# Reviewing a minibinder against Mini-ribonuclease 3

The binder covers a mostly helical surface of Mini-ribonuclease 3 from Coprobacillaceae, where arginine, lysine and glutamate side chains lie among histidines and small hydrophobic patches. Every structure and outcome described here is a computed prediction, and none comes from an assay.

Target sequence, which may be one domain of the protein: MRPELINAGVLAYLGDSVLEVMVRDYLVKESELVKPNDFQKEAIKYVSASFHARFMHDMISEGFFTETEVGIYKRGRNTKGGKNESLEHMHSTGFEAIIGTLYLQKDYERLKIIFDRYKKYVSDK

Starting binder, 90 residues: NMIERVRRELYELAEEYKGAETKKEQYRYVREAAKILKKQGIPDDITELVEEFLTSLLEEPTDKFREIASPSFVDFLVDDIRDLVEMEAQ

Predicted starting complex, target first:
């Protein structure tokens, strides 16, 4: 699979679902939550565009992402016109494009590394 | 060029406001940033997106101002601004 030949918005489309699955899987397996509404409330923290944008800023500053991943992020961030979209959502699309790319490449080890760091980031905030 | 002038002026503004402790001062930073963008010729719709983003970060429960008024965050914003301007020029 050659992700550079795939539209970055399509990569983000896939990555949105992959991230959602990882969040729900984590909450079902690792939390003490019981009621479906409590799962929904907790999941919002992890799928927030604001947290995606802040995470991307902090992790790029730390050199956490590879040059290739930063490039994918920028393509995803730039796939939509800015006129009716918030900056948070543009950055969220970039983050999701990384996730979608790694999923298509079957790089589950890197996905786990990124998700473990993201879980810590959300819990510390 | 226009983008580098924006970056330089935003660096200077961030340095000026890095010790701002009140919400009044922090919202003034956002307004002054928008004035810089307008002065340098950044389209109004792009300026509004930036202003809305910065404002939303200030309204979060956790204080974000030190992060917002930093060189790394200015670079983050300038990357957005540059790409948005280029997209509108097409």
């Amino acid at each position: 699979m050659r992700p550079e030949l795939i539209n970055a918005g399509v990569l983000a489309y896939l990555g949105d679902s992959v991230l959602e699955v990882m969040v729900r899987d984590y909450l079902v397996k690792e939390s003490e939550l019981v009621k479906p509404n409590d799962f929904q409330k907790e999941a919002i923290k992890y799928v927030s565009a604001s947290f995606h944008a802040r995470f991307m800023h902090d992790m790029i500053s730390e050199g956490f992402f590879t040059e290739t991943e930063v490039g994918i992020y920028k393509r995803g961030r730039n796939t939509k016109g800015g006129k009716n979209e918030s900056l948070e959502h543009m950055h969220s699309t970039g983050f999701e494009a990384i996730i979608g790319t790694l999923y298509l490449q079957k790089d589950y080890e890197r996905l786990k590394i990124i998700f473990d760091r993201y879980k810590k980031y959300v819990s510390d905030k | 060029n226009m983008i580098e002038r924006v970056r330089r002026e935003l660096y200077e503004l961030a340095e000026e406001y890095k010790g701002a402790e009140t919400k009044k001062e922090q919202y003034r930073y956002v307004r002054e940033a928008a004035k810089i963008l307008k002065k340098q010729g950044i389209p109004d719709d792009i300026t509004e997106l930036v202003e809305e983003f910065l404002t939303s970060l200030l309204e979060e429960p956790t204080d974000k101002f030190r992060e917002i008024a930093s060189p790394s965050f200015v670079d983050f914003l300038v990357d957005d601004i540059r790409d948005l301007v280029e997209m509108e020029a097409q």

At the start, the binder's third helix lies against the target's Ala53, Arg54, Leu87 and Glu88, and the following loop passes the target's Ser50, Arg54 and His57. The fourth helix runs from the target's His57 and His91 toward Lys74, Arg77, Asn78 and Met90. Each mutant carries one substitution in the binder and is compared with the working design, meaning the best design up to that point.

## 1. Leu49 to Glu

Under Leu49 to Glu, the binder's predicted affinity moves downward. Leucine, in the third helix, rests against the target's Leu87, whereas glutamate only grazes Glu85, Ser86 and Leu87. The mutant probably suffers from giving up a hydrophobic contact and bringing a negative charge near the target's Glu85. Leu49 stays.

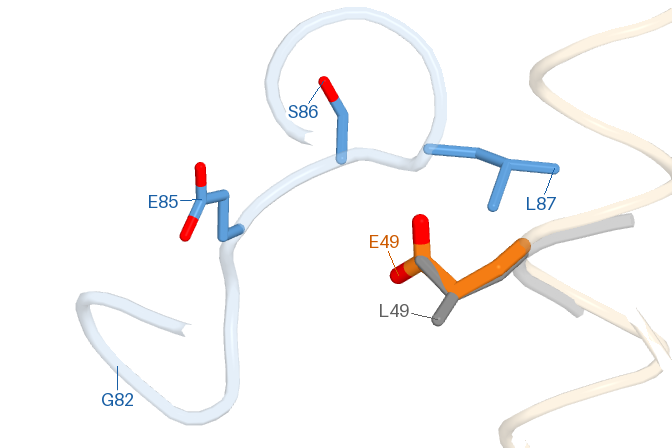
Leu49 to Glu near the target's Glu85, Ser86 and Leu87, with the old side chain gray, the new one orange and target residues blue. Here and below, any dashes link polar atoms that lie close in one sampled model; the text counts only contacts that most of the models share.

## 2. Phe76 to Met

For the Phe76 to Met mutant, the interface is predicted to bind far worse. In the fourth helix, phenylalanine lies against the target's His57 and His91. Methionine yields no reliable bound arrangement, so its contacts cannot be read. It is hydrophobic but flexible, which suggests that these histidines need a flat, rigid partner.

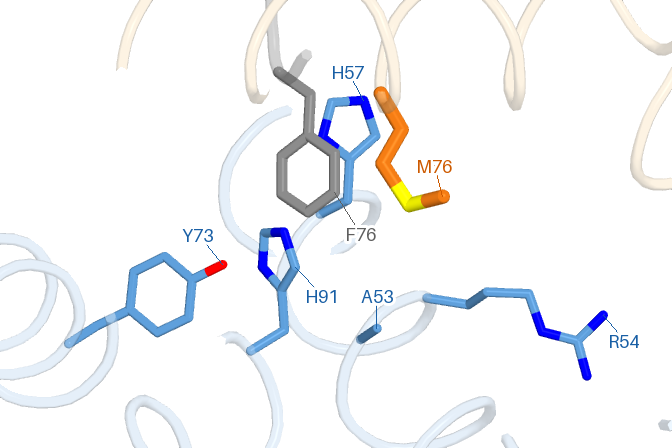
Phe76 to Met among the target's Ala53, His57, Tyr73 and His91.

## 3. Phe53 to Tyr

Incorporating Phe53 to Tyr is expected to reduce affinity. This third-helix phenylalanine contacts the target's Ala53, Leu87 and Glu88. Tyrosine trades Ala53 for His91, and the binder's Ser72 loses its hydrogen bond to the target's His57. The added hydroxyl finds no evident partner and may push the ring out of place.

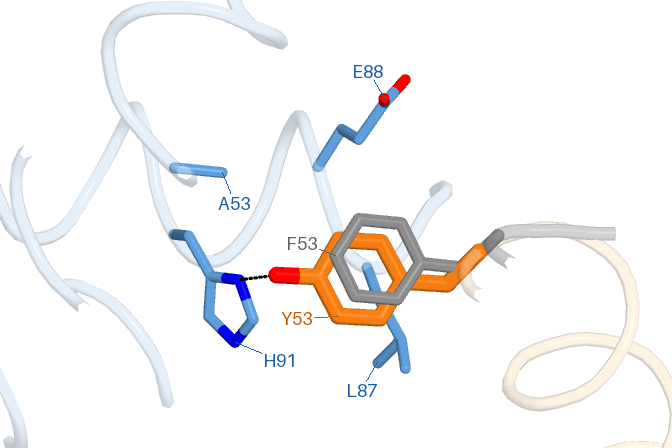
Phe53 to Tyr beside the target's Ala53, Leu87, Glu88 and His91.

## 4. Leu49 to Gln

With Leu49 to Gln, predicted affinity improves over the working design. Glutamine preserves leucine's contact with the target's Leu87 and adds hydrogen bonds to the backbone of Gly82 and Glu85 in a target loop. Unlike the similarly shaped glutamate, it is neutral and can donate hydrogen bonds, which likely explains their opposite outcomes. Gln49 joins the working design.

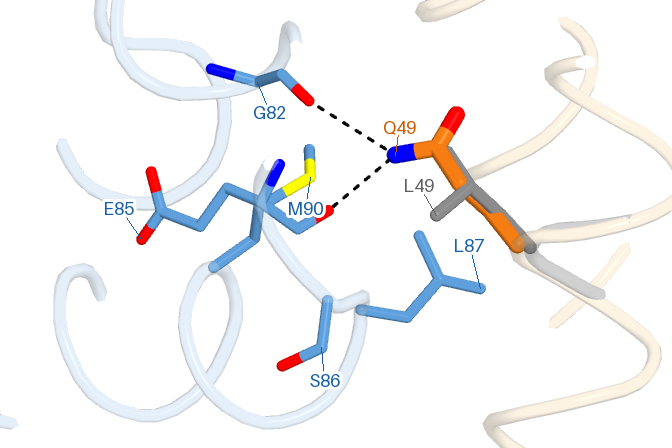
Leu49 to Gln beside the target's Gly82, Glu85 and Leu87.

## 5. Phe73 to Trp

Under Phe73 to Trp, modelled affinity moves sharply upward. This fourth-helix residue already leans on the target's His57, with a backbone hydrogen bond as well. Tryptophan keeps both and adds a further hydrogen bond to His57, while the binder's Phe76 gains contact with the target's Met56. The indole plausibly suits histidine by offering both a broad face and an NH donor. Trp73 is carried forward.

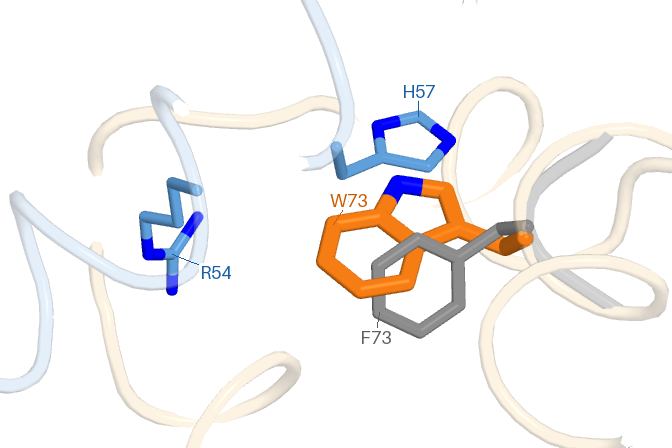
Phe73 to Trp next to the target's Arg54 and His57.

## 6. Ser56 to Tyr

The Ser56 to Tyr mutant is predicted to bind worse. Serine, in the third helix, hydrogen bonds to the target's Glu88. Tyrosine touches Ser50 and Glu88 but loses that bond, so the extra bulk seems a poor exchange for a short, well-placed hydroxyl beside a carboxylate.

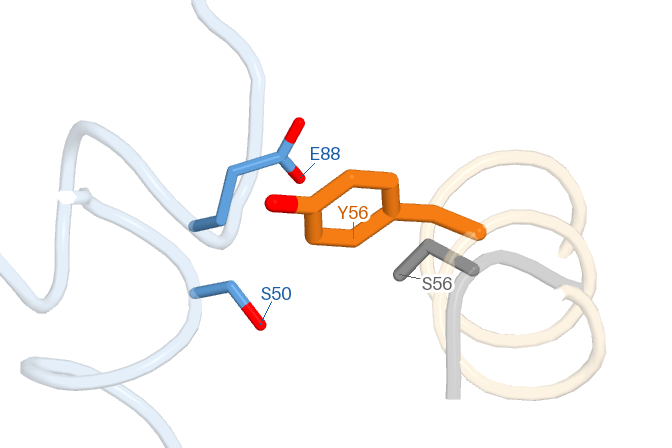
Ser56 to Tyr near the target's Ser50 and Glu88.

## 7. Asp63 to Asn

Incorporating Asp63 to Asn is expected to leave affinity about the same. In the working design, this loop aspartate forms salt bridges with the target's Arg54 and Lys125. Asparagine replaces them with a hydrogen bond to Arg54, suggesting that the charge adds little overall. Asp63 remains for the next comparison.

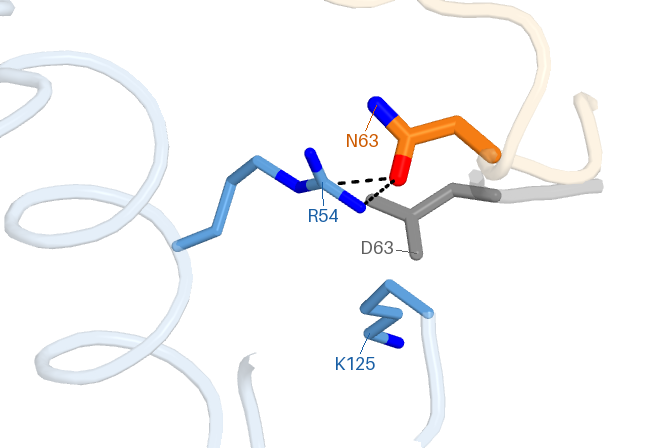
Asp63 to Asn with the target's Arg54 and Lys125.

## 8. Val50 to Lys

With Val50 to Lys, predicted affinity is greatly diminished. The third-helix valine only brushes the target's Leu87, and the mutant has no dependable placement on the target. So slight a contact does not explain the loss, though a long, charged side chain might disturb the binder's own packing.

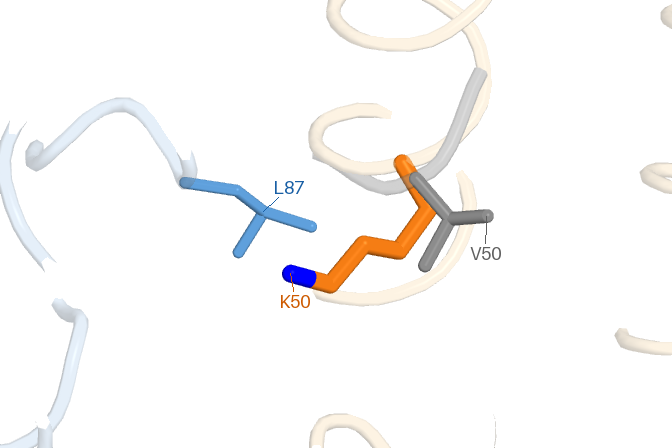
Val50 to Lys near the target's Leu87, with the mutant laid onto the earlier design's pose.

## 9. Asp63 to Val

Under Asp63 to Val, computed affinity moves upward. Valine gives up the salt bridges to the target's Arg54 and Lys125 and nestles against Arg54. The binder's Thr62 gains a backbone hydrogen bond to Arg54, Glu60 bonds to the target's Ser50, and Phe53 reaches His91.

Since removing the charge with asparagine makes little difference, the benefit probably comes from valine's nonpolar contact or its effect on loop shape. Arginine has a hydrocarbon stem as well as a charged tip. Val63 enters the working design.

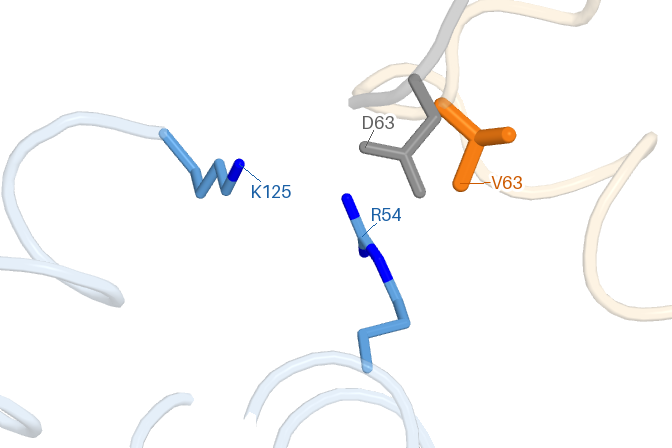
Asp63 to Val alongside the target's Arg54 and Lys125.

## 10. Trp73 to Tyr

For the Trp73 to Tyr mutant, the modelled interface binds far worse. Tryptophan now spans the target's Arg54 and His57 and hydrogen bonds to the latter, whereas tyrosine retains only nonbonded contact with His57. The binder's Phe53 and Phe76 also lose the target's Ala53 and Met56, respectively. Together with the phenylalanine comparison, this points to a preference for the indole's size and donor geometry.

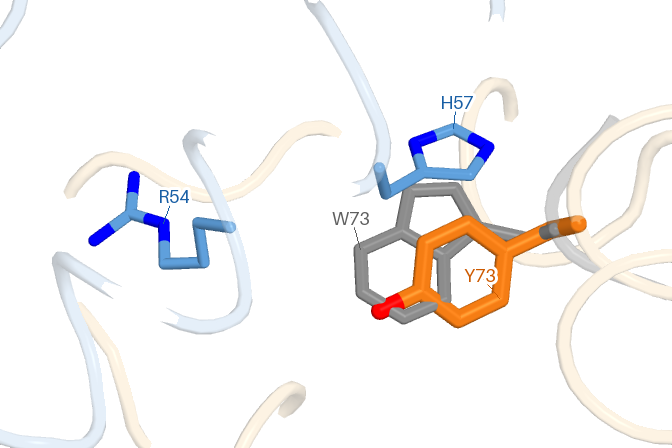
Trp73 to Tyr beside the target's Arg54 and His57.

## 11. Leu84 to Ala

Incorporating Leu84 to Ala is predicted to reduce affinity greatly. Leucine reaches from the fourth helix to the target's Met90, but alanine makes no lasting contact. The binder's Gln49 and Met87 also lose their interactions with the target's Gly82 and Gly81, respectively. Removing this hydrophobic support appears to loosen the neighbouring interface.

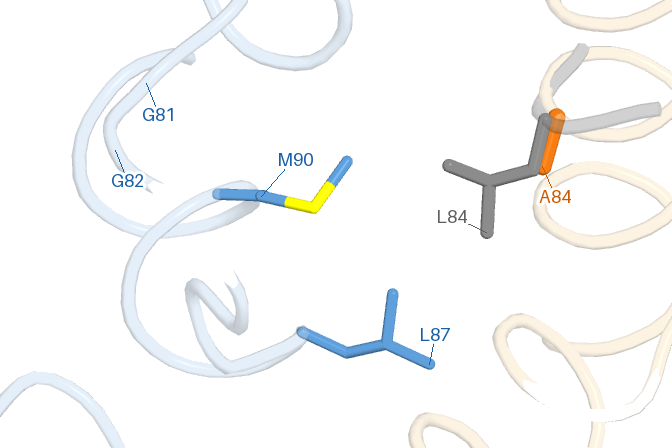
Leu84 to Ala near the target's Gly81, Gly82, Leu87 and Met90.

## 12. Met87 to Gln

With Met87 to Gln, predicted affinity is essentially retained. Near the end of the fourth helix, methionine lies against the target's Asn78 and Gly81. Glutamine instead hydrogen bonds to the Asn78 backbone, while the binder's Gln49 loses its bond to the target's Gly82. The gains and losses may cancel, and Met87 stays.

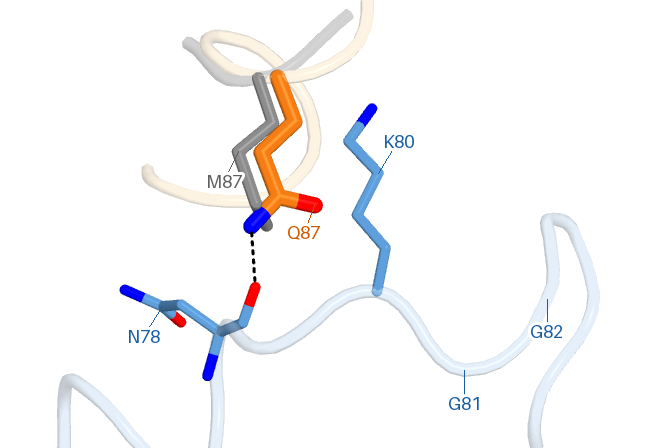
Met87 to Gln near the target's Asn78, Gly81 and Gly82.

## 13. Asp83 to Tyr

Under Asp83 to Tyr, expected affinity moves downward. This fourth-helix aspartate forms a salt bridge with the target's Arg77 and a hydrogen bond with Asn78. Tyrosine bonds to the Asn78 backbone and spreads over Gly81 and Met90, but the salt bridge disappears, as does the one between the binder's Asp79 and the target's Lys74. Broader coverage apparently cannot replace charge pairing here.

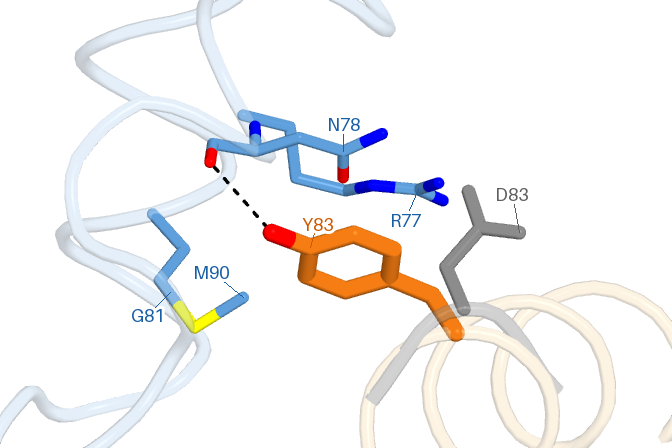
Asp83 to Tyr among the target's Arg77, Asn78, Gly81 and Met90.

## 14. Asp80 to Arg

The Asp80 to Arg mutant is predicted to bind far worse. From the fourth helix, aspartate pairs with the target's Arg77 and hydrogen bonds to His91. With arginine, the binder's position on the target becomes uncertain. A bulky positive group facing Arg77 is the likely problem, although size and charge cannot be separated here.

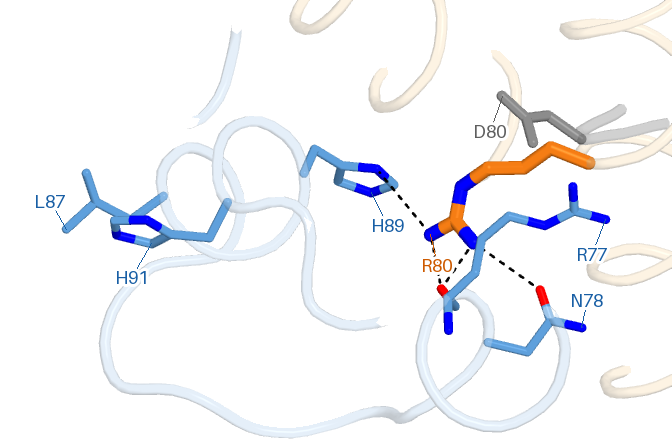
Asp80 to Arg near the target's Arg77 and His91.

## 15. Phe53 to Val

Incorporating Phe53 to Val is expected to reduce affinity sharply. Valine still touches the target's Leu87 and Glu88 but no longer reaches Ala53 or His91. One helical turn away, the binder's Gln49 loses its hold on the target's Gly82, Glu85 and Leu87. With tyrosine also unfavorable, this site seems to need a full ring without a polar tip.

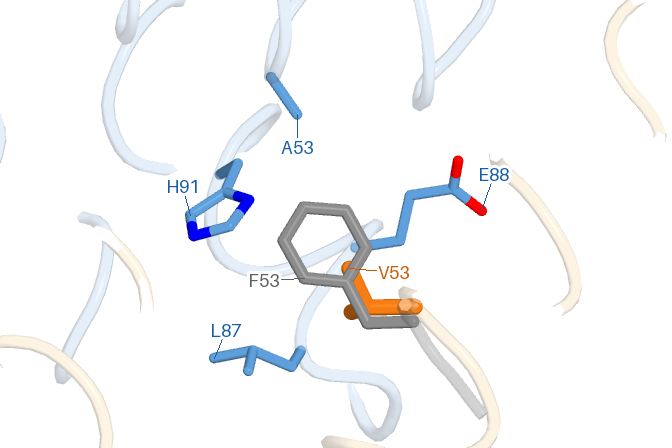
Phe53 to Val facing the target's Ala53, Leu87, Glu88 and His91.

## 16. Asp83 to Gly

With Asp83 to Gly, computed affinity is diminished. Glycine loses the salt bridge to the target's Arg77 and the hydrogen bond to Asn78, which it now only skims. It may also weaken the helix. Both a larger and a smaller replacement fall short, supporting a role for the carboxylate itself.

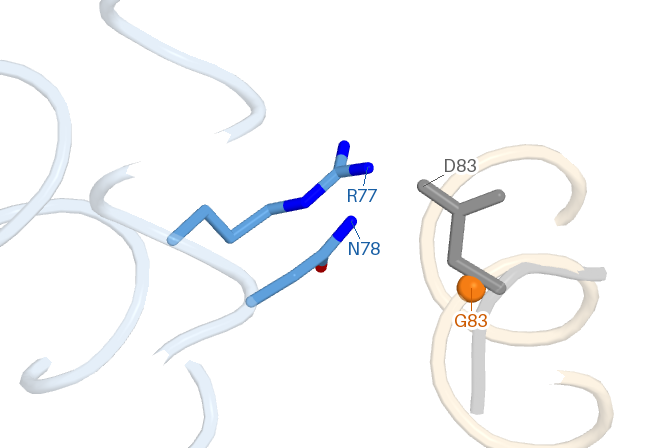
Asp83 to Gly next to the target's Arg77 and Asn78.

## 17. Phe76 to Gln

Under Phe76 to Gln, predicted affinity moves steeply downward. Phenylalanine in the working design contacts the target's Met56, His57 and His91, and glutamine keeps only His57. The binder's Phe53 also loses His91. A flexible polar chain probably leaves underfilled the space that the ring occupies.

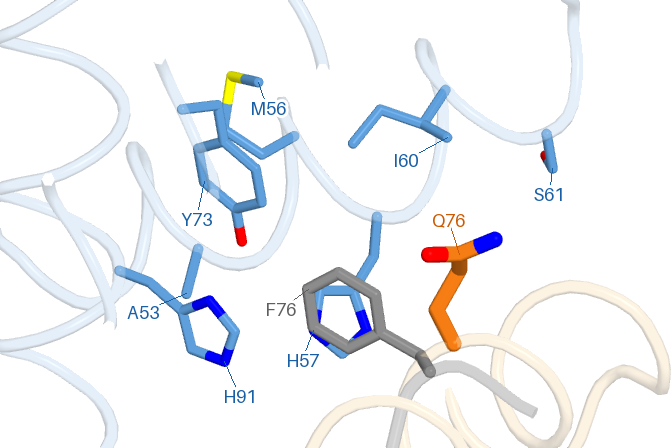
Phe76 to Gln among the target's Met56, His57 and His91.

## 18. Phe76 to His

For the Phe76 to His mutant, the interface is modelled as binding far worse. Histidine stays against the target's His57 and gains a hydrogen bond to Ser61, but loses Met56 and His91. Taken with methionine and glutamine, this suggests that the site needs a ring that is both large enough and nonpolar.

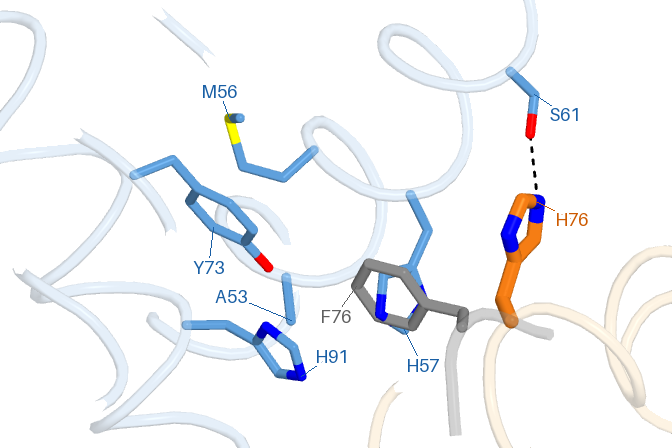
Phe76 to His near the target's Met56, His57, Ser61 and His91.

## 19. Leu84 to Ile

Incorporating Leu84 to Ile is predicted to reduce affinity, though less severely than alanine does. Both leucine and isoleucine touch the target's Met90, so the contacts do not explain the difference. Branching closer to the backbone may fit the helix or this surface less well. Leu84 stays.

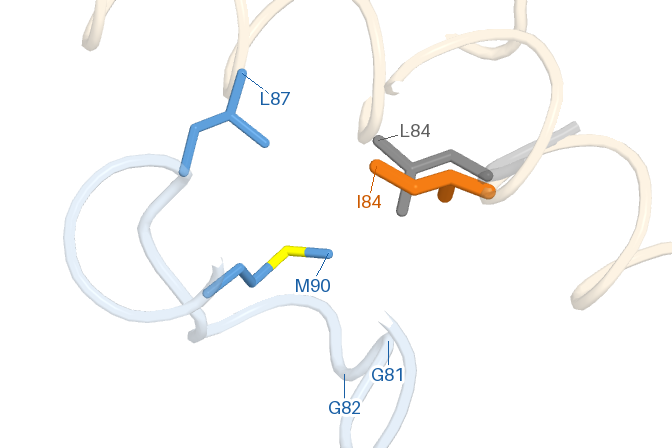
Leu84 to Ile beside the target's Leu87 and Met90.

## The resulting design

The best design overall carries Leu49 to Gln, Asp63 to Val and Phe73 to Trp. It is predicted to bind far better than the starting binder, with a confidently modelled interface.

Final sequence: NMIERVRRELYELAEEYKGAETKKEQYRYVREAAKILKKQGIPDDITEQVEEFLTSLLEEPTVKFREIASPSWVDFLVDDIRDLVEMEAQ

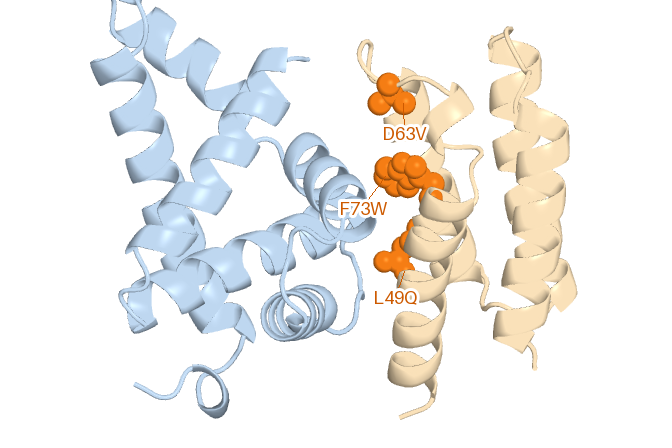
The final complex, with the target pale blue, the binder pale orange and the side chains that differ from the start shown as orange spheres.

## What this target wants from a binder

The predictions favor an aromatic centre with specific shapes. Binder position 73 prefers tryptophan against the target's Arg54 and His57. Position 76 needs phenylalanine across Met56, His57 and His91, and position 53 needs phenylalanine across Ala53, Leu87, Glu88 and His91. Beside them, the binder's Leu84 suits the target's Met90 better than a shorter or differently branched side chain.

Charge is favored selectively. The binder's Asp80 and Asp83 should stay opposite the target's Arg77, whereas position 63 does better with valine against Arg54 than with a salt bridge. Neutral hydrogen-bond donors suit the acidic region, with the binder's Gln49 reaching the backbone of the target's Gly82 and Glu85, and its Ser56 reaching Glu88. Binder position 87 accepts methionine or glutamine.

The predictions argue against negative charge at binder position 49, lysine at 50, a bulky ring at 56, arginine at 80, and smaller or more polar replacements for the central aromatics. On this surface, a new hydrogen bond is most promising when the existing hydrophobic contact survives alongside it.